# Minibinder substitutions against pyridoxamine 5'-phosphate oxidase

The target is pyridoxamine 5'-phosphate oxidase from *Stenotrophomonas chelatiphaga*.

Target sequence: MSAYTLQDLARKMADIDFVMLQTTTDGGEHAARPMSNNGDVDYDGDSWFFTFENTRMVADIRRDPKVGLSFTGAKSLLGKPPIFVAVQGHCHLHTDKATFAEHWVKDLERWFEQGIDTPGIVLLHVRASRIAWWDGEDNGELTV

Starting binder sequence: MKYYEIFVTVYVYNKKGKLIKTKKYKFKSKDGDKEALLAYTISFFGKQYMFKFGQDIEIIVKIIEKEEN

Modelled complex:
Amino acid sequence: MSAYTLQDLARKMADIDFVMLQTTTDGGEHAARPMSNNGDVDYDGDSWFFTFENTRMVADIRRDPKVGLSFTGAKSLLGKPPIFVAVQGHCHLHTDKATFAEHWVKDLERWFEQGIDTPGIVLLHVRASRIAWWDGEDNGELTV
Amino acid sequence: MKYYEIFVTVYVYNKKGKLIKTKKYKFKSKDGDKEALLAYTISFFGKQYMFKFGQDIEIIVKIIEKEEN
């Protein structure tokens, strides 16, 4: 069992673009869908995702802000299994344009035609509280 | 000794939001960390289906804790 720091994890996660966000349904089941890790190459325990407020995902979050994130790395050049990172945390919703502007990246215009003025846009803020990781035969966890 | 039964439903949607595929799975695990098991299950199926279809997916997981006699 290794003792990775948050900085160690950030380095290993720097090029991960596959992320699944998990919520709890009103029936108590776990629902998950892919999210873009767009431009977040410096993981610091906070994750930010733009989406539309009129979705089941957002309804779930409003009911129960406890969420999970699953980050899966790419295979190494030597064929090693990818690093896997599981985050437990809470999701907060932001609806103010000032906060949107702080986290906006140009590539998002492909999905949000009016930018931060897109009707129904909302910003998800996932704050990690516990991070577990598996890196080959090694694994561990840290509290944030 | 406890174990888990895991039920997975994968929904696949086209770009217009229409449901085009549903697959269901059931398996067991004796791993003791429910949250790790949940995260692994989600990642495994998410990656499997995301790669194959390049479309929107949603994965529903239900985990039931059981006891061995």

All structures and binding changes described here come from computational prediction, not from laboratory measurement.

## Helix 1 and strand 3

Mutant 1, E35->D/A36->G/L38->Q, shows reduced predicted target engagement relative to the starting design, which remains the current lead. In binder helix 1, E35 forms a hydrogen bond with target Q88 and a salt bridge with target R130, while A36 rests against target W134. The shorter aspartate and glycine scarcely reach these partners. Binder Q38 gains a hydrogen bond to target Q22, but the lost contacts probably outweigh it.

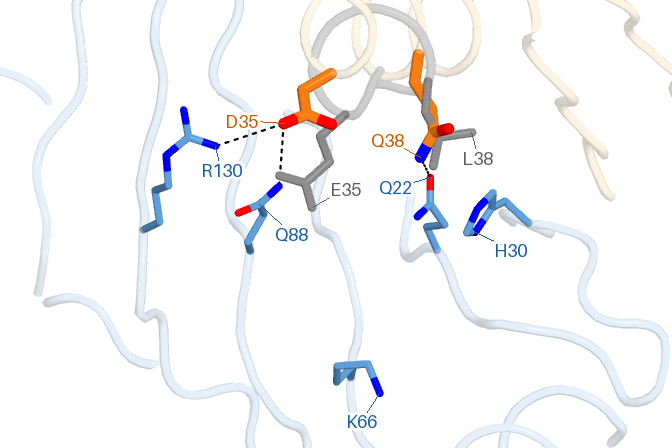
Binder substitutions L38->Q and E35->D near target Q22, H30, Q88 and R130, with old side chains in gray, new ones in orange and target residues in blue. In every panel, a dashed line is a polar contact in that particular model; the description keeps to bonds found in a majority of the models.

With A39->L (mutant 2), the binder is predicted to hold the target about as firmly, and the lead is unchanged. Binder A39, in helix 1, touches only target F84, whereas leucine also reaches S70, A86 and W134. The wider coverage may be offset by the loss of binder E35's hydrogen bond to target Q88 and of binder L38's contact with target Q22.

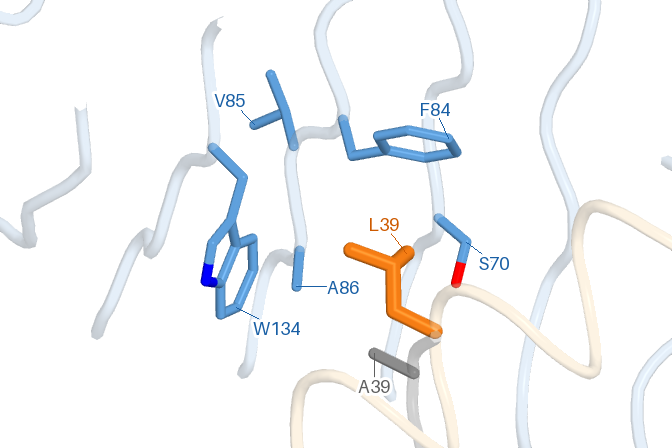
Binder substitution A39->L with target S70, F84, A86 and W134.

Per the model, I59->Y (mutant 3) probably lowers affinity sharply, and it is not kept. Binder I59, in strand 3, lies against target M20 and shares a backbone hydrogen bond with target A32. The mutant yields no reliable bound structure, so its contacts cannot be read. One possibility is that the aromatic ring is too bulky where the binder and target strands meet.

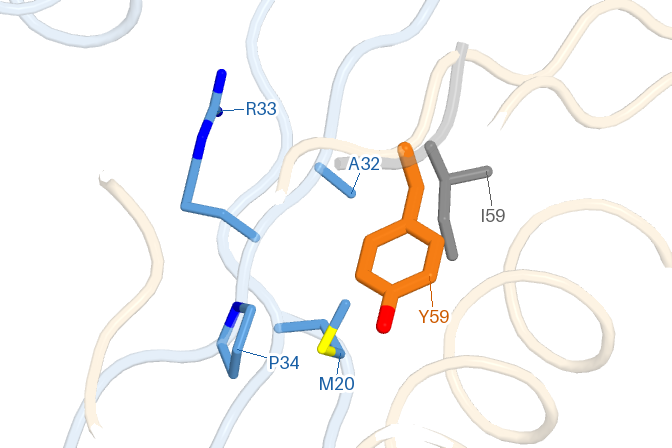
Binder substitution I59->Y with target M20, A32, R33 and P34.

Were the binder to take on E58->I/I59->R/I60->M (mutant 4), the expected result would be a large loss of binding, so the lead stands. In strand 3, binder position 58 gives up its salt bridge with target R33 and takes over the backbone bond to target A32, as the binder shifts on the target. Binder R59 ends up near the like-charged target R56, and M60 touches target E29 but no longer A31. The altered strand pairing and charge repulsion are both plausible causes.

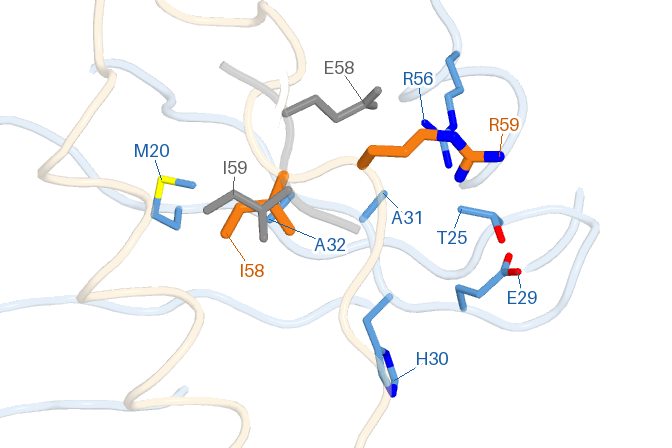
Binder substitutions E58->I and I59->R with target M20, E29, H30, A31, A32 and R56.

The A39->V variant (mutant 5) is judged better in predicted binding and becomes the current lead. Valine keeps alanine's contact with target F84 and adds W134. Binder L38 loses touch with target Q22, as it does with leucine at 39, but here the hydrogen bond from binder E35 to target Q88 survives. A modest increase in bulk appears to fill this aromatic patch with less disturbance to its neighbours.

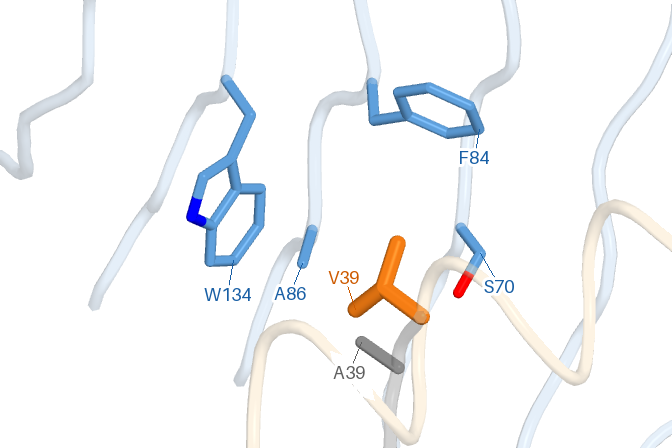
Binder substitution A39->V with target S70, F84, A86 and W134.

For V39->F/F53->H/V61->R (mutant 6), computed target engagement is greatly reduced, and the lead is retained. Binder V39 meets target F84 and W134, V61 pairs its backbone with target H30, and F53, in helix 1, has no consistent partner. The model cannot place the mutant with confidence. Phenylalanine may overfill the site at 39, but the other two substitutions could also be responsible.

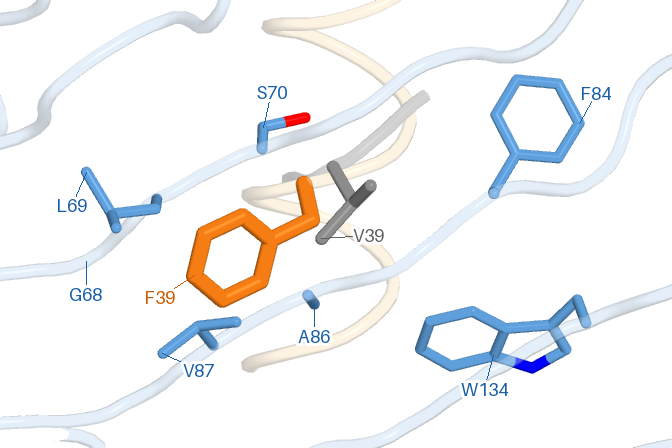
Binder substitution V39->F with target S70, F84, A86 and W134.

With I59->V (mutant 7), the modelled hold on the target is about as firm, and the substitution is not adopted. Binder V59 preserves both the contact with target M20 and the backbone bond to target A32. Valine and isoleucine are both beta-branched and well suited to strands, which may explain why this exchange is tolerated when tyrosine is not.

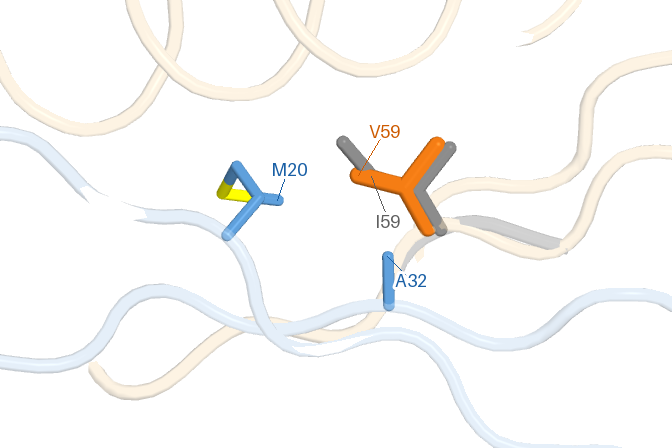
Binder substitution I59->V with target M20 and A32.

## The F18 and M20 surface

Per the model, Q55->I (mutant 8) probably boosts affinity, and this mutant becomes the current lead. Binder Q55, in the loop between helix 1 and strand 3, makes no lasting contact. Isoleucine settles against target F18, P34 and W111, whose nonpolar rings suit a hydrocarbon side chain better than an amide. Covering them apparently more than compensates for binder K47 losing its contact with target F18 and its hydrogen bond to the backbone of target G73.

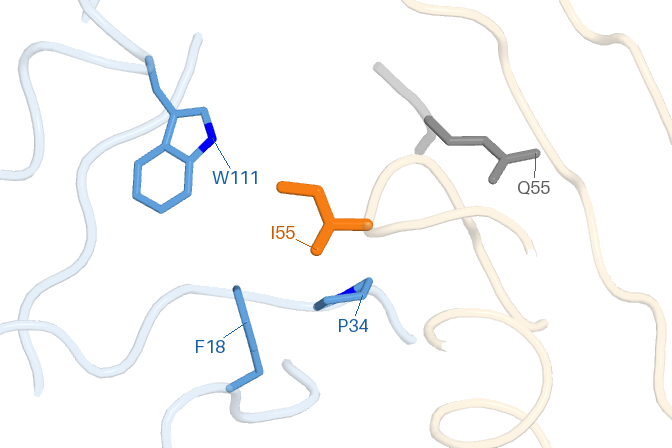
Binder substitution Q55->I with target F18, P34 and W111, the old binder overlaid on the new pose.

Were the binder to take on M50->Q (mutant 9), a loss of binding would be expected, so methionine stays. Binder M50, in helix 1, spans target F18 and P34, while glutamine reaches only F18. Binder K47 regains its bond to target G73, but this seems a poor return for placing a polar group on a hydrophobic surface.

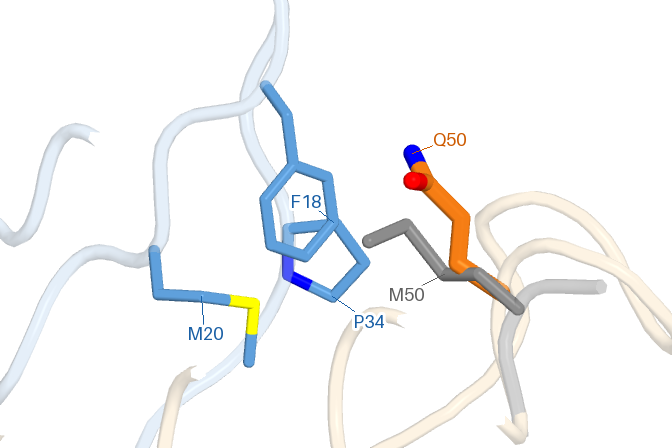
Binder substitution M50->Q with target F18, M20 and P34.

The I42->E variant (mutant 10) is judged worse than the current lead in predicted binding and is set aside. Binder I42, in helix 1, nestles among target M20, Q22 and A32. Glutamate forms hydrogen bonds with target Q22 and H30 but abandons M20, and binder E35 loses its bond to target Q88. The new bonds probably fail to repay the cost of drawing a charge out of water and giving up nonpolar contact.

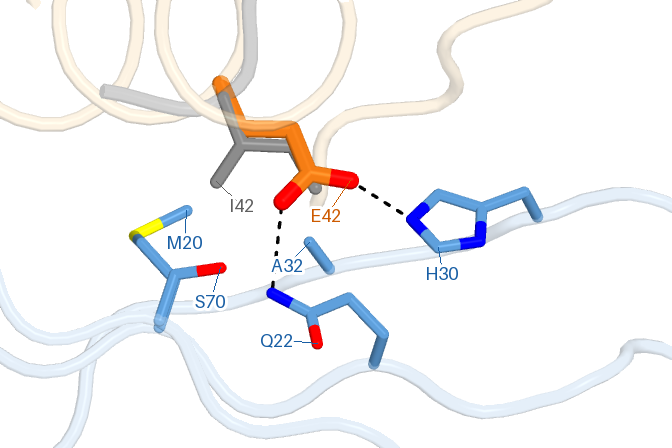
Binder substitution I42->E with target M20, Q22, H30 and A32.

## Charged positions and their neighbours

For E58->N (mutant 11), predicted target engagement is reduced, and the lead is unchanged. In the current lead, binder E58 extends from strand 3 to form salt bridges with target R33 and R56. Asparagine, shorter and uncharged, only grazes target A31, A32 and R33. The missing ion pairs are the likely cause.

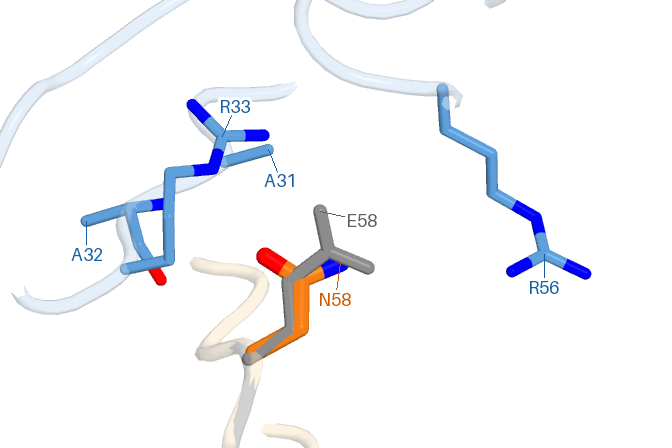
Binder substitution E58->N with target A31, A32, R33 and R56.

With E35->P/M50->A/K62->Y (mutant 12), the binder is predicted to hold the target far less firmly, and none of these is kept. Proline at binder position 35 forfeits the contacts with target Q88, R130 and W134, and may also distort helix 1. Binder A50 keeps target P34 but loses F18. In strand 3, binder Y62 finds no partner, although K62 only brushes target E29. The helix substitutions remove the most, but their effects cannot be separated.

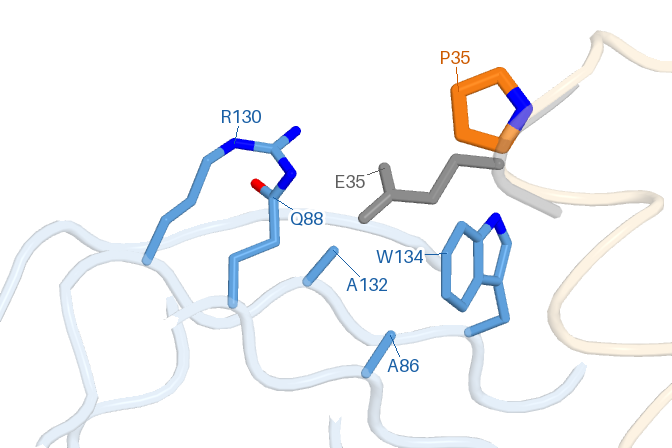
Binder substitution E35->P with target Q88, R130 and W134.

Per the model, E58->Q (mutant 13) probably lowers affinity, so glutamate is retained. Binder Q58 is long enough to form a hydrogen bond with target R33, but cannot reproduce the salt bridges to R33 and R56. Because glutamine closely matches glutamate in shape, this result and that of asparagine point to negative charge as the feature that matters.

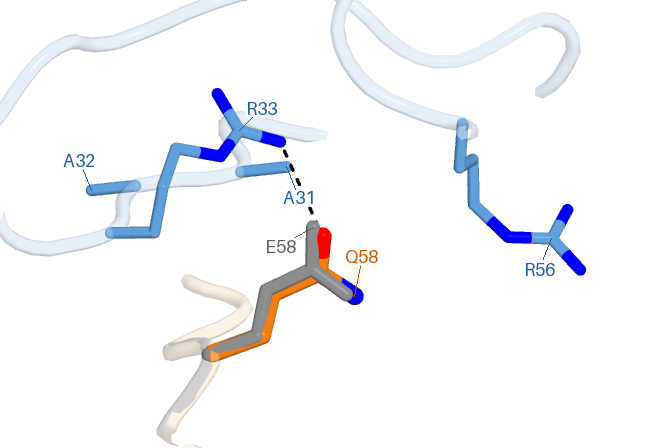
Binder substitution E58->Q with target A31, A32, R33 and R56.

Were the binder to take on D31->E/G46->A/K47->E (mutant 14), the predicted result would be improved binding, and all three are carried into the current lead. In helix 1, binder A46 rests on target M20, which glycine hardly reaches, and alanine also favors helical structure. Binder K47 has no stable partner in the preceding lead, whereas E47 forms a salt bridge with target K75. Binder loop position 31 stays out of contact with either side chain. Both helix substitutions are plausible contributors, but neither is tested alone.

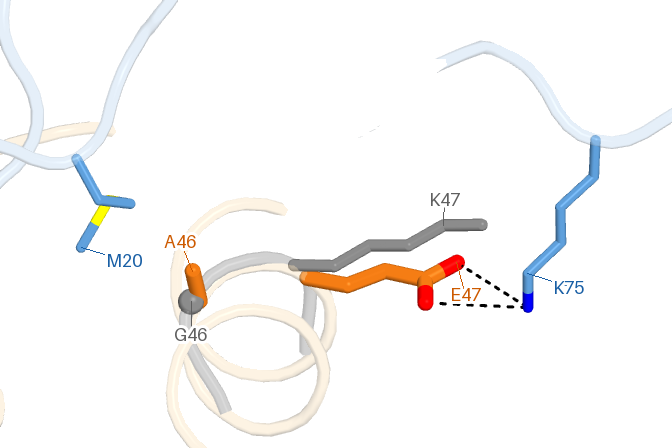
Binder substitutions G46->A and K47->E with target M20 and K75.

## Along strand 3 and helix 1

The V61->L variant (mutant 15) is judged equivalent in predicted binding, and valine stays. Both residues make the same backbone hydrogen bond from binder strand 3 to target H30, although binder K62 loses touch with target E29 in the mutant. An interaction made through the main chain is presumably insensitive to so conservative an exchange.

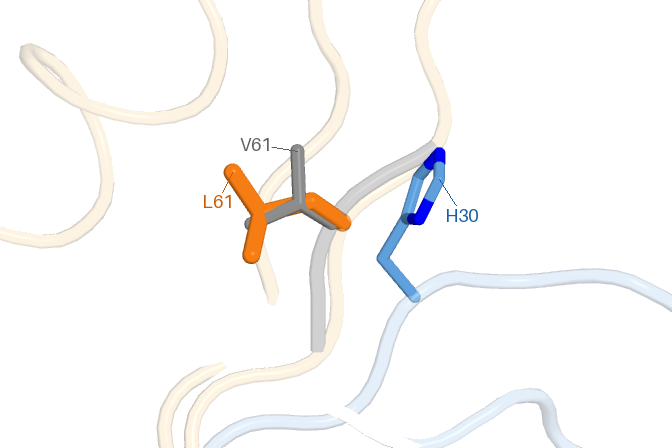
Binder substitution V61->L with target H30.

For A36->W (mutant 16), computed target engagement is comparable to that of the current lead, which is retained. Tryptophan keeps this helix position's contact with target W134 and adds F84, while binder D33 loses a hydrogen bond to W134. The site evidently has room for a large ring, but the extra surface brings no net predicted benefit.

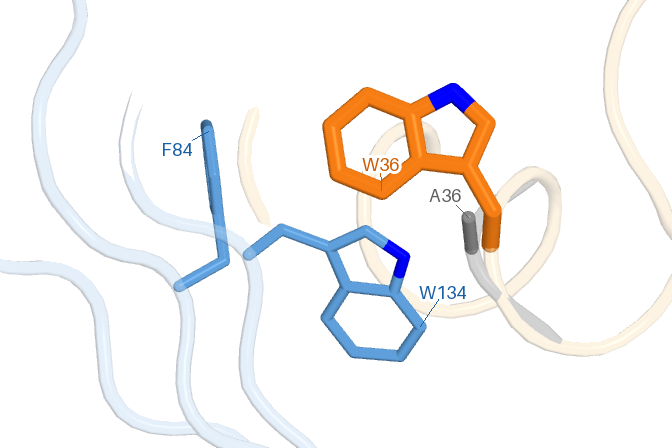
Binder substitution A36->W with target F84 and W134.

With A46->M/E47->Y/M50->I (mutant 17), the binder is expected to hold the target less firmly, and the lead stands. Binder M46 touches target M20, as alanine already does. Binder Y47 trades the salt bridge with target K75 for contact with target T72, and I50 keeps target P34 but loses F18. Either loss could account for the outcome.

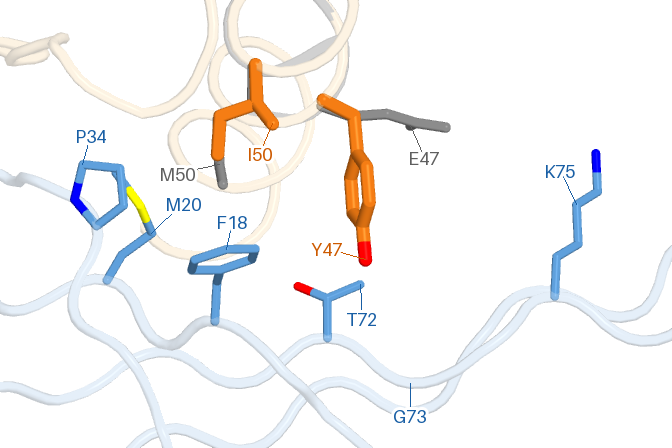
Binder substitutions M50->I and E47->Y with target F18, P34, T72 and K75.

## The complete interface

The best design overall is mutant 14, which carries D31->E/A39->V/G46->A/K47->E/Q55->I. Its predicted binding is far better than that of the starting design, and its interface is modelled with confidence.

Final binder sequence: MKYYEIFVTVYVYNKKGKLIKTKKYKFKSKEGDKEALLVYTISFFAEQYMFKFGIDIEIIVKIIEKEEN

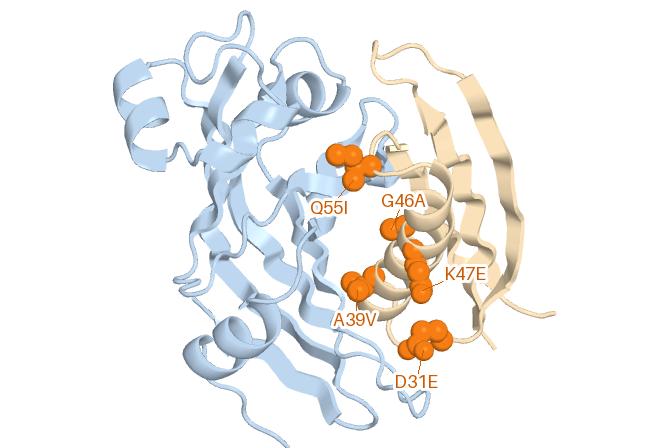
The final complex, with the target in pale blue, the binder in pale orange and side chains that differ from the start as orange spheres.

The predictions favor nonpolar side chains fitted to the target's hydrophobic patches. Binder V39 suits target F84 and W134, where leucine offers no advantage over alanine. Binder I42 and A46 cover target M20, while M50 and I55 share target F18 and P34, with I55 also reaching W111. In strand 3, binder positions 59 and 61 pair their backbones with target A32 and H30, and accept isoleucine or valine at 59 and valine or leucine at 61.

The predictions also favor glutamates facing the target's basic residues: binder E35 at R130, E47 at K75, and E58 at R33 and R56. The evidence is most direct for E58, since positions 35 and 47 change only alongside others.

They argue against glutamate at binder position 42, glutamine at 50 or 55, a neutral amide at 58 and tyrosine at 59. Aspartate or proline at 35, phenylalanine at 39 and arginine at 59 or 61 also warrant caution, although each appears only in combination with other substitutions.